Side-chain mutations in a nanobody against a DUF7344 protein

The target was a DUF7344 domain-containing protein from Halomicroarcula laminariae, possibly a single domain of it: MTDQAIGYGPLFSVLAHPRRRALVVLLAIAPEGSLDLATAAHVLAVLEDGSGVSTKQVRNVRTSLKRSHQAPLQTADIVEYGTSRLERGPRFGAAVRAIAHAAEKPQTQQ

The starting binder was a nanobody, numbered here sequentially along the chain: EVQLVESGGGVVQPGGSLRLSCVASRIDFRLSLIAWYRQTPGNQRDWLATILFLSITNYADSVKGRFTVSRDNAKNTVYLQMNSLRPEDTALYYCRDELDGYWGQGTLVTVSS

Co-folded model of the target and the binder:
Amino acid sequence: MTDQAIGYGPLFSVLAHPRRRALVVLLAIAPEGSLDLATAAHVLAVLEDGSGVSTKQVRNVRTSLKRSHQAPLQTADIVEYGTSRLERGPRFGAAVRAIAHAAEKPQTQQ
Amino acid sequence: EVQLVESGGGVVQPGGSLRLSCVASRIDFRLSLIAWYRQTPGNQRDWLATILFLSITNYADSVKGRFTVSRDNAKNTVYLQMNSLRPEDTALYYCRDELDGYWGQGTLVTVSS
């Protein structure tokens, strides 16, 4: 059986990173499935470090969303990156369901 | 074939409250992503609120603090509690399964003296 036939290996690998899971959750609750990249960076920075985050910290998260997280999320078809906005990709639903399953079984994360 | 059925609409005076229900069938409700929208004649449907697993929520600024979305997984139901209602809240209210794109039929809310 090929990896494409079972479909979950690359998905779980990409979603192992907590920032990527948080981004998927943010995009799930975003109106129209679309989220401004600057807004995503700000909210993620607050989720990670609290409400008193600096503009430098927000900027660092924004840079990492483009440089570190864009390729894995796009290659797995989870998130589509536009110029200034994030959109749901073809496998976004599968990603949300994978995160939901992991939330029900907290001891299964390795 | 997902089915979503809204109920609980009606006529209420300004300042009043109403609770809408959205009952979902033929989906794995625990994994669902449900949103509420409303529509007035001649306008696009406006997003109001979204609820995800573990009751993770988001609200439009226009209803934040007045409307609360919640879920009861045992009843496959999402609720929209609407408080401090104003005439401009008069609309058809819809729930939607955001992951699969299914809409309910809508329930009418009229806020009038």

All structures and binding outcomes described here came from computation, and none was measured.

The first mutant carried N58R in CDR2 and ranked far lower than the starting design, which served as the template, the best design so far. N58 had made a hydrogen bond to the backbone of target I29 while also packing against that residue. With arginine, the complex could not be modelled with confidence. A backbone partner has little freedom to move, so the longer, charged side chain probably could not take the place of the short amide.

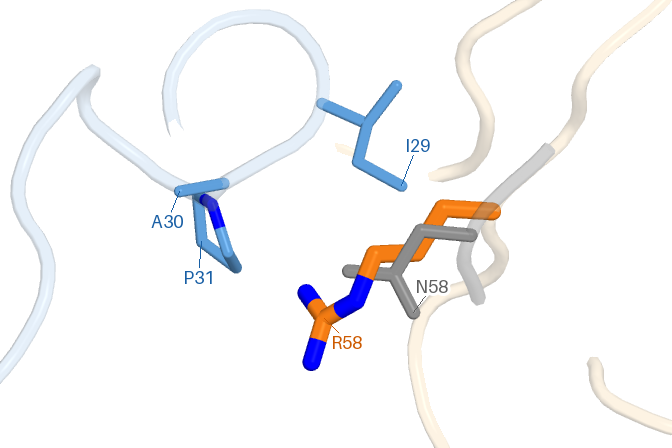
N58R beside target I29, A30 and P31, with the old side chain in gray, the new one in orange and target residues in blue. The close-ups each come from a single predicted structure, whose polar contacts are dashed; the discussion ignores those that don't recur across predictions.

L33A, in CDR1, was predicted to destabilize the complex severely. The leucine had rested against A28 in a target helix, and the mutant had no reliable binding geometry. Because the target offered only a methyl group there, the binder presumably had to supply the reach and nonpolar surface that alanine lacked.

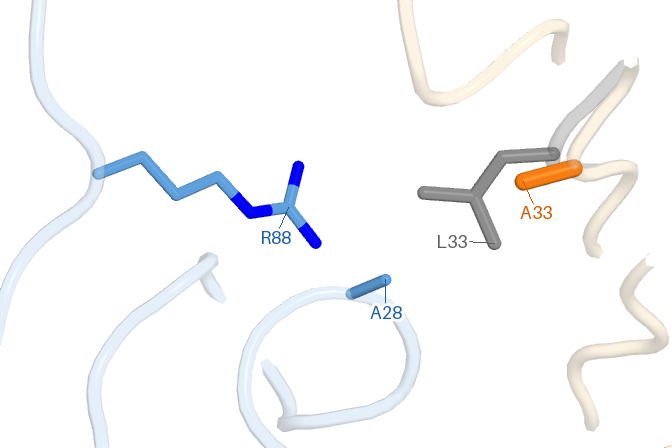
L33A with target A28 and R88.

The CDR2 mutation L52W came out far behind in the prediction. L52 had lain across target V25, A28 and I29, a nonpolar patch on one face of a helix. Tryptophan is also hydrophobic, yet it gave no dependable model, suggesting that its large, rigid ring did not fit where leucine had.

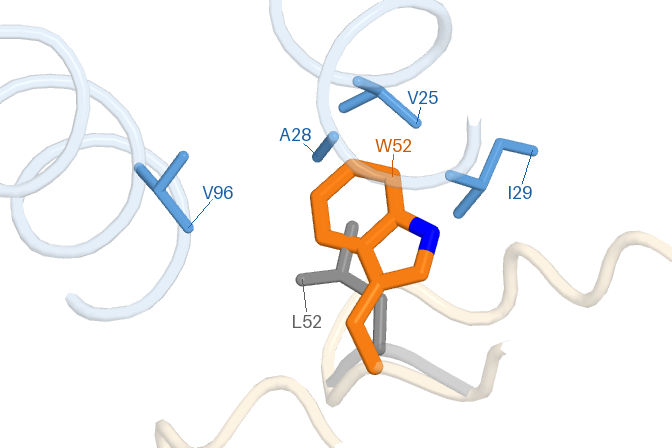
L52W laid onto the template's pose, with target V25, A28, I29 and V96.

In CDR3, D100E was strongly disfavored by the calculation. D100 had formed a salt bridge with target R97. Glutamate kept the negative charge and added just one methylene group, but the binder's placement became uncertain. The pairing may have depended on the exact position of the carboxylate as well as on its charge.

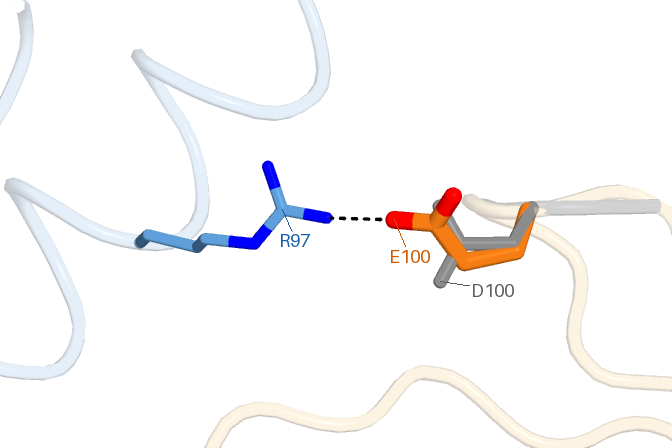
D100E with target R97.

F53V, in CDR2, was predicted to diminish binding greatly. The phenyl ring had covered target V96, I99 and A100, another nonpolar helical surface. No convincing complex emerged with valine, which was probably too short to span these residues.

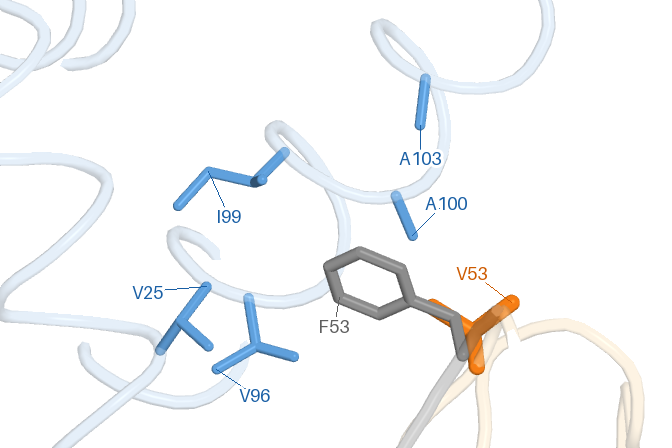
F53V laid onto the template's pose, with target V96, I99, A100 and A103.

The D100T mutant ranked far below the template. Threonine could offer a hydroxyl group to target R97 but could not form aspartate's salt bridge, and the docking was left unresolved. Taken with the glutamate result, this suggested that the site called for both a short side chain and a negative charge.

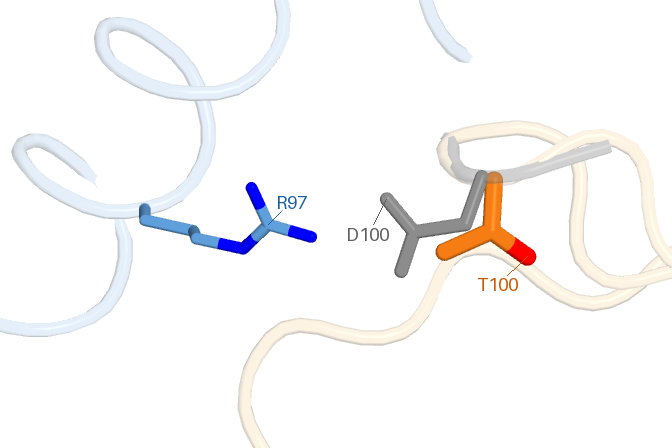
D100T laid onto the template's pose, with target R97.

L52I and T57F, made together in CDR2, were predicted to destabilize the complex greatly. L52 had packed against target V25, A28 and I29, whereas T57 had only grazed I29. The double mutant could not be placed reliably. Isoleucine branches closer to the backbone than leucine and might have spoiled the fit, or the new phenyl ring might have crowded the interface edge; the two effects could not be separated.

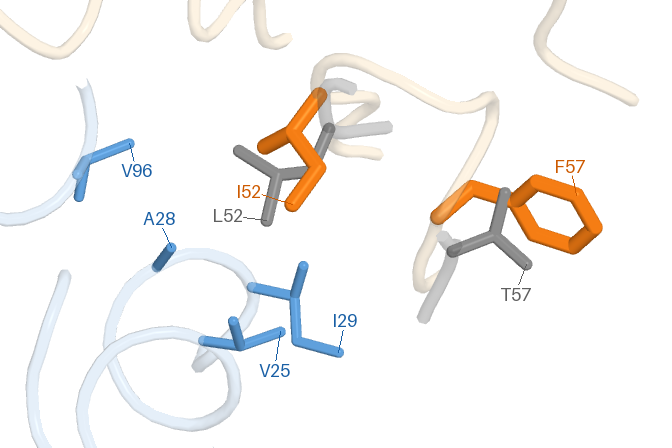
L52I and T57F with target V25, A28, I29 and V96.

The calculation heavily disfavored L52E. It put a carboxylate where leucine had met the hydrocarbon side chains of target V25, A28 and I29, and no trustworthy arrangement was found. Burying a charge without a partner is costly because the group must give up its water. The variants at this position together suggested a need for both leucine's nonpolar character and its shape.

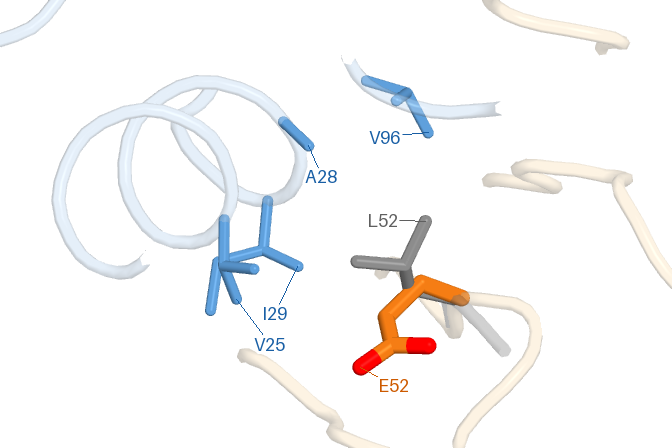
L52E laid onto the template's pose, with target V25, A28, I29 and V96.

I56R, also in CDR2, fell far behind in the prediction. I56 had packed against target V25 and I29, sharing that patch with binder L52. The arginine mutant yielded no credible complex, plausibly because a long, charged side chain was a poor substitute for a compact hydrophobic one.

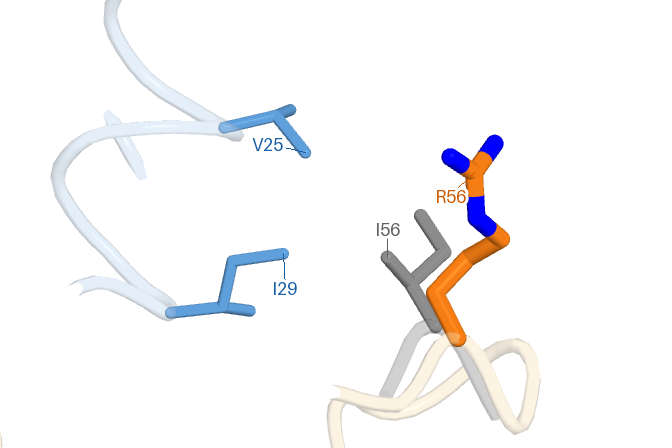
I56R laid onto the template's pose, with target V25 and I29.

G101D, in CDR3, was predicted to stabilize the complex, and this mutant became the template. Neither the glycine nor the aspartate kept up a contact with the target. Elsewhere, binder R30 gained packing against target E104, and binder L99 against target G93. Replacing a flexible glycine might have steadied the loop, but the contacts did not establish the cause.

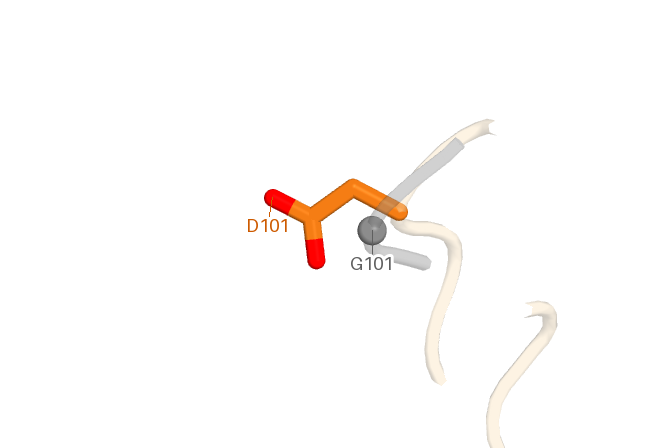
G101D, with no target residue close enough to be drawn.

L52W was then made on the template carrying G101D, and it ranked far lower. Once more, exchanging the leucine that met target V25, A28 and I29 left the complex poorly defined. The change in CDR3 had apparently done nothing to make room for an indole ring in CDR2.

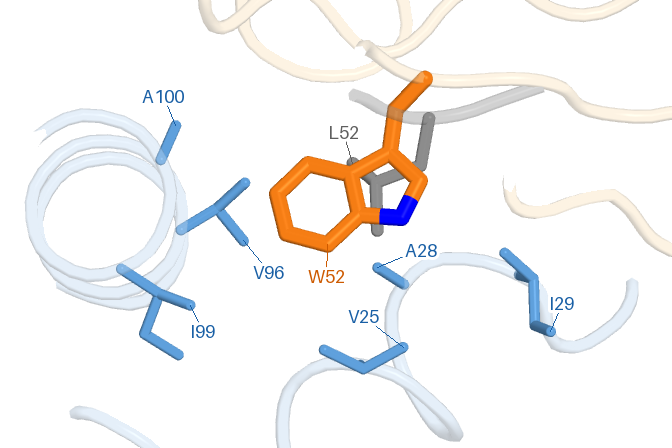
L52W laid onto the template's pose, with target V25, A28, I29, V96, I99 and A100.

D100Q was predicted to diminish binding sharply. Glutamine was both longer than aspartate and neutral, so it could not reproduce the salt bridge to target R97, and the model did not settle on a binding mode. The neighboring aspartate at binder position 101 evidently could not stand in for D100.

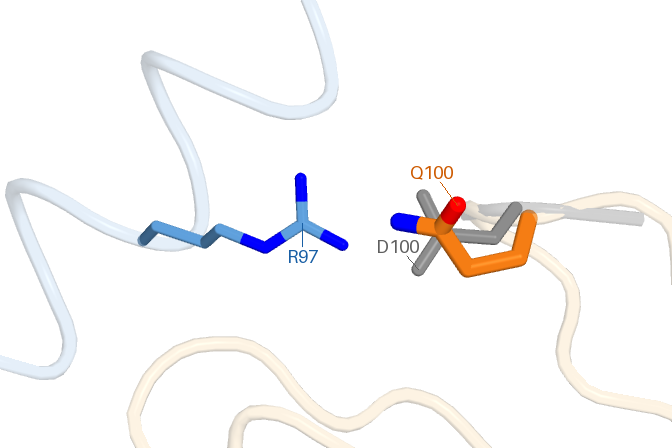
D100Q laid onto the template's pose, with target R97.

The I56W mutant was strongly disfavored by the calculation. Tryptophan preserved the hydrophobic character with which isoleucine had met target V25 and I29, but its complex could not be predicted with any assurance. Since arginine had fared similarly, size or shape seemed a likelier common cause than charge alone.

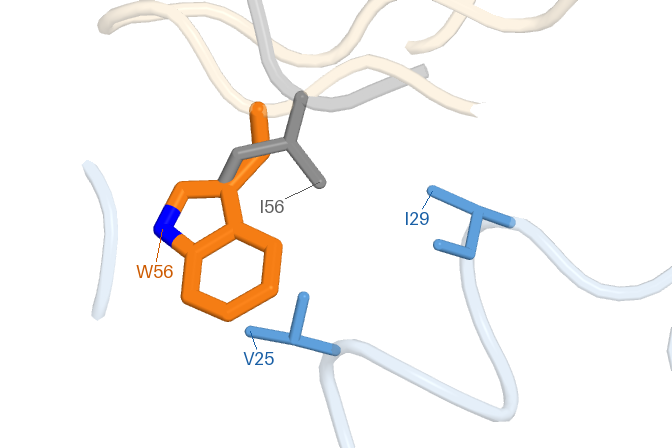
I56W with target V25 and I29.

S32I, in CDR1, came out ahead in the prediction and joined G101D in the template. The serine had made no lasting contact, whereas isoleucine packed against target A100. Binder L31 meanwhile lost its contact with A100, binder L52 with target I29, and binder L99 with target G93. The ranking thus improved despite losses elsewhere, perhaps because the branched hydrophobic side chain covered the small alanine more effectively from position 32.

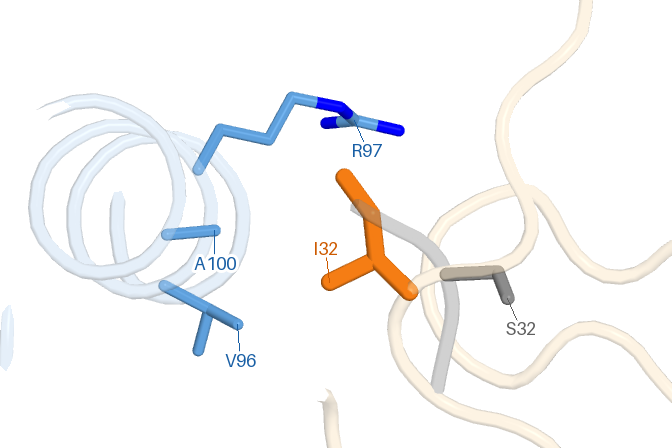
S32I with target V96, R97 and A100.

The CDR2 pair T50K and F53I ranked far lower than the template. T50 had packed against target I29, and F53 in this template against target I99, A100 and A103. In the mutant the nanobody shifted position: K50 hydrogen-bonded to the backbone of target V46 and leaned on L47, while I53 only brushed target V25. Binder N58 also lost its packing against target I29. The new lysine contacts apparently did not make up for the abandoned hydrophobic ones. The loss of the ring echoed F53V, although neither mutation could be held responsible alone.

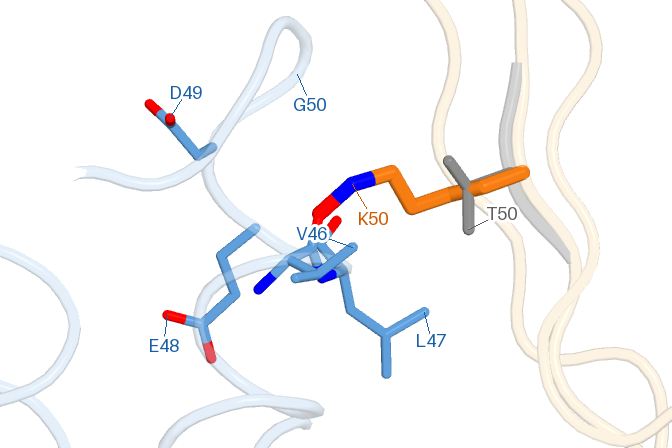
T50K, with the old binder laid onto the new pose, near target V46, L47, E48, D49 and G50.

F29Y in CDR1 and L99I in CDR3 were together predicted to boost binding, and both were carried forward. F29 had had no persistent contact, but tyrosine, with its added hydroxyl group, formed a hydrogen bond to target R97. At binder position 99, isoleucine kept leucine's packing against target V96 and R97 and also reached G93, where the absence of a side chain allows a close approach to the helix. Either mutation, or both, could have accounted for the gain.

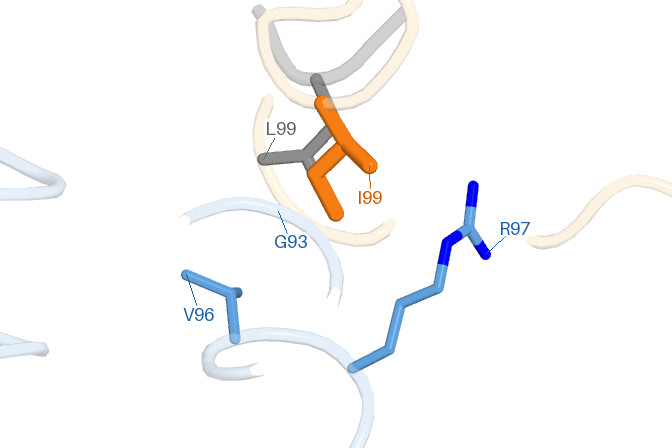
L99I with target G93, V96 and R97.

The best design overall combined F29Y, S32I, L99I and G101D. It ranked far higher than the starting nanobody, and its interface was predicted with confidence: EVQLVESGGGVVQPGGSLRLSCVASRIDYRLILIAWYRQTPGNQRDWLATILFLSITNYADSVKGRFTVSRDNAKNTVYLQMNSLRPEDTALYYCRDEIDDYWGQGTLVTVSS

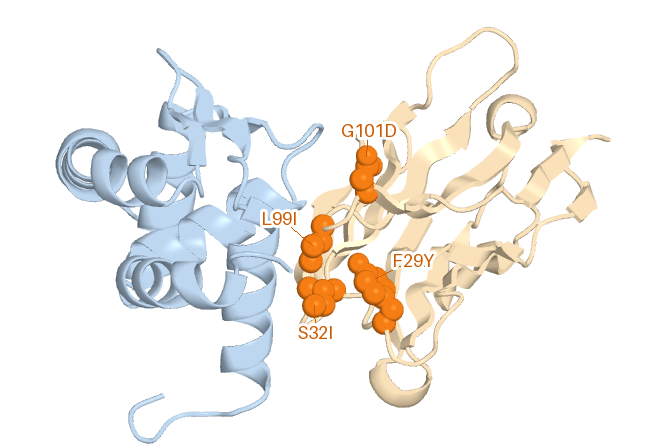
The whole final complex, with the target in pale blue, the binder in pale orange and the side chains that differ from the start as orange spheres.

Taken together, the predictions favored a binder that covered two nonpolar helical surfaces with closely fitted side chains. On the first, target V25, A28 and I29 were met by binder L33, T50, L52 and I56, with N58 hydrogen-bonded to the backbone of I29. The preferred choices were medium-sized aliphatic residues at 33, 52 and 56 and a short amide at 58. On the second, the calculation favored the aromatic ring of binder F53 over target I99, A100 and A103, and isoleucine at binder position 32 against target R97 and A100. Binder I99 lay along target G93, V96 and R97.

Target R97 was the polar focus of the modelled interface, taking a salt bridge from binder D100, where only aspartate served among the residues tried, and a hydrogen bond from binder Y29. Binder W47 on target P31 and a salt bridge from binder E98 to target R88 completed the site, though neither was tested by mutation. The predictions argued against shrinking binder positions 33 or 53, placing bulk or charge at 52 or 56, putting arginine at 58, and making even a conservative change at 100. They favored keeping those contacts and working around them, with a hydrophobic side chain at 32, aspartate in place of glycine at 101, and the pairing of Y29 with I99.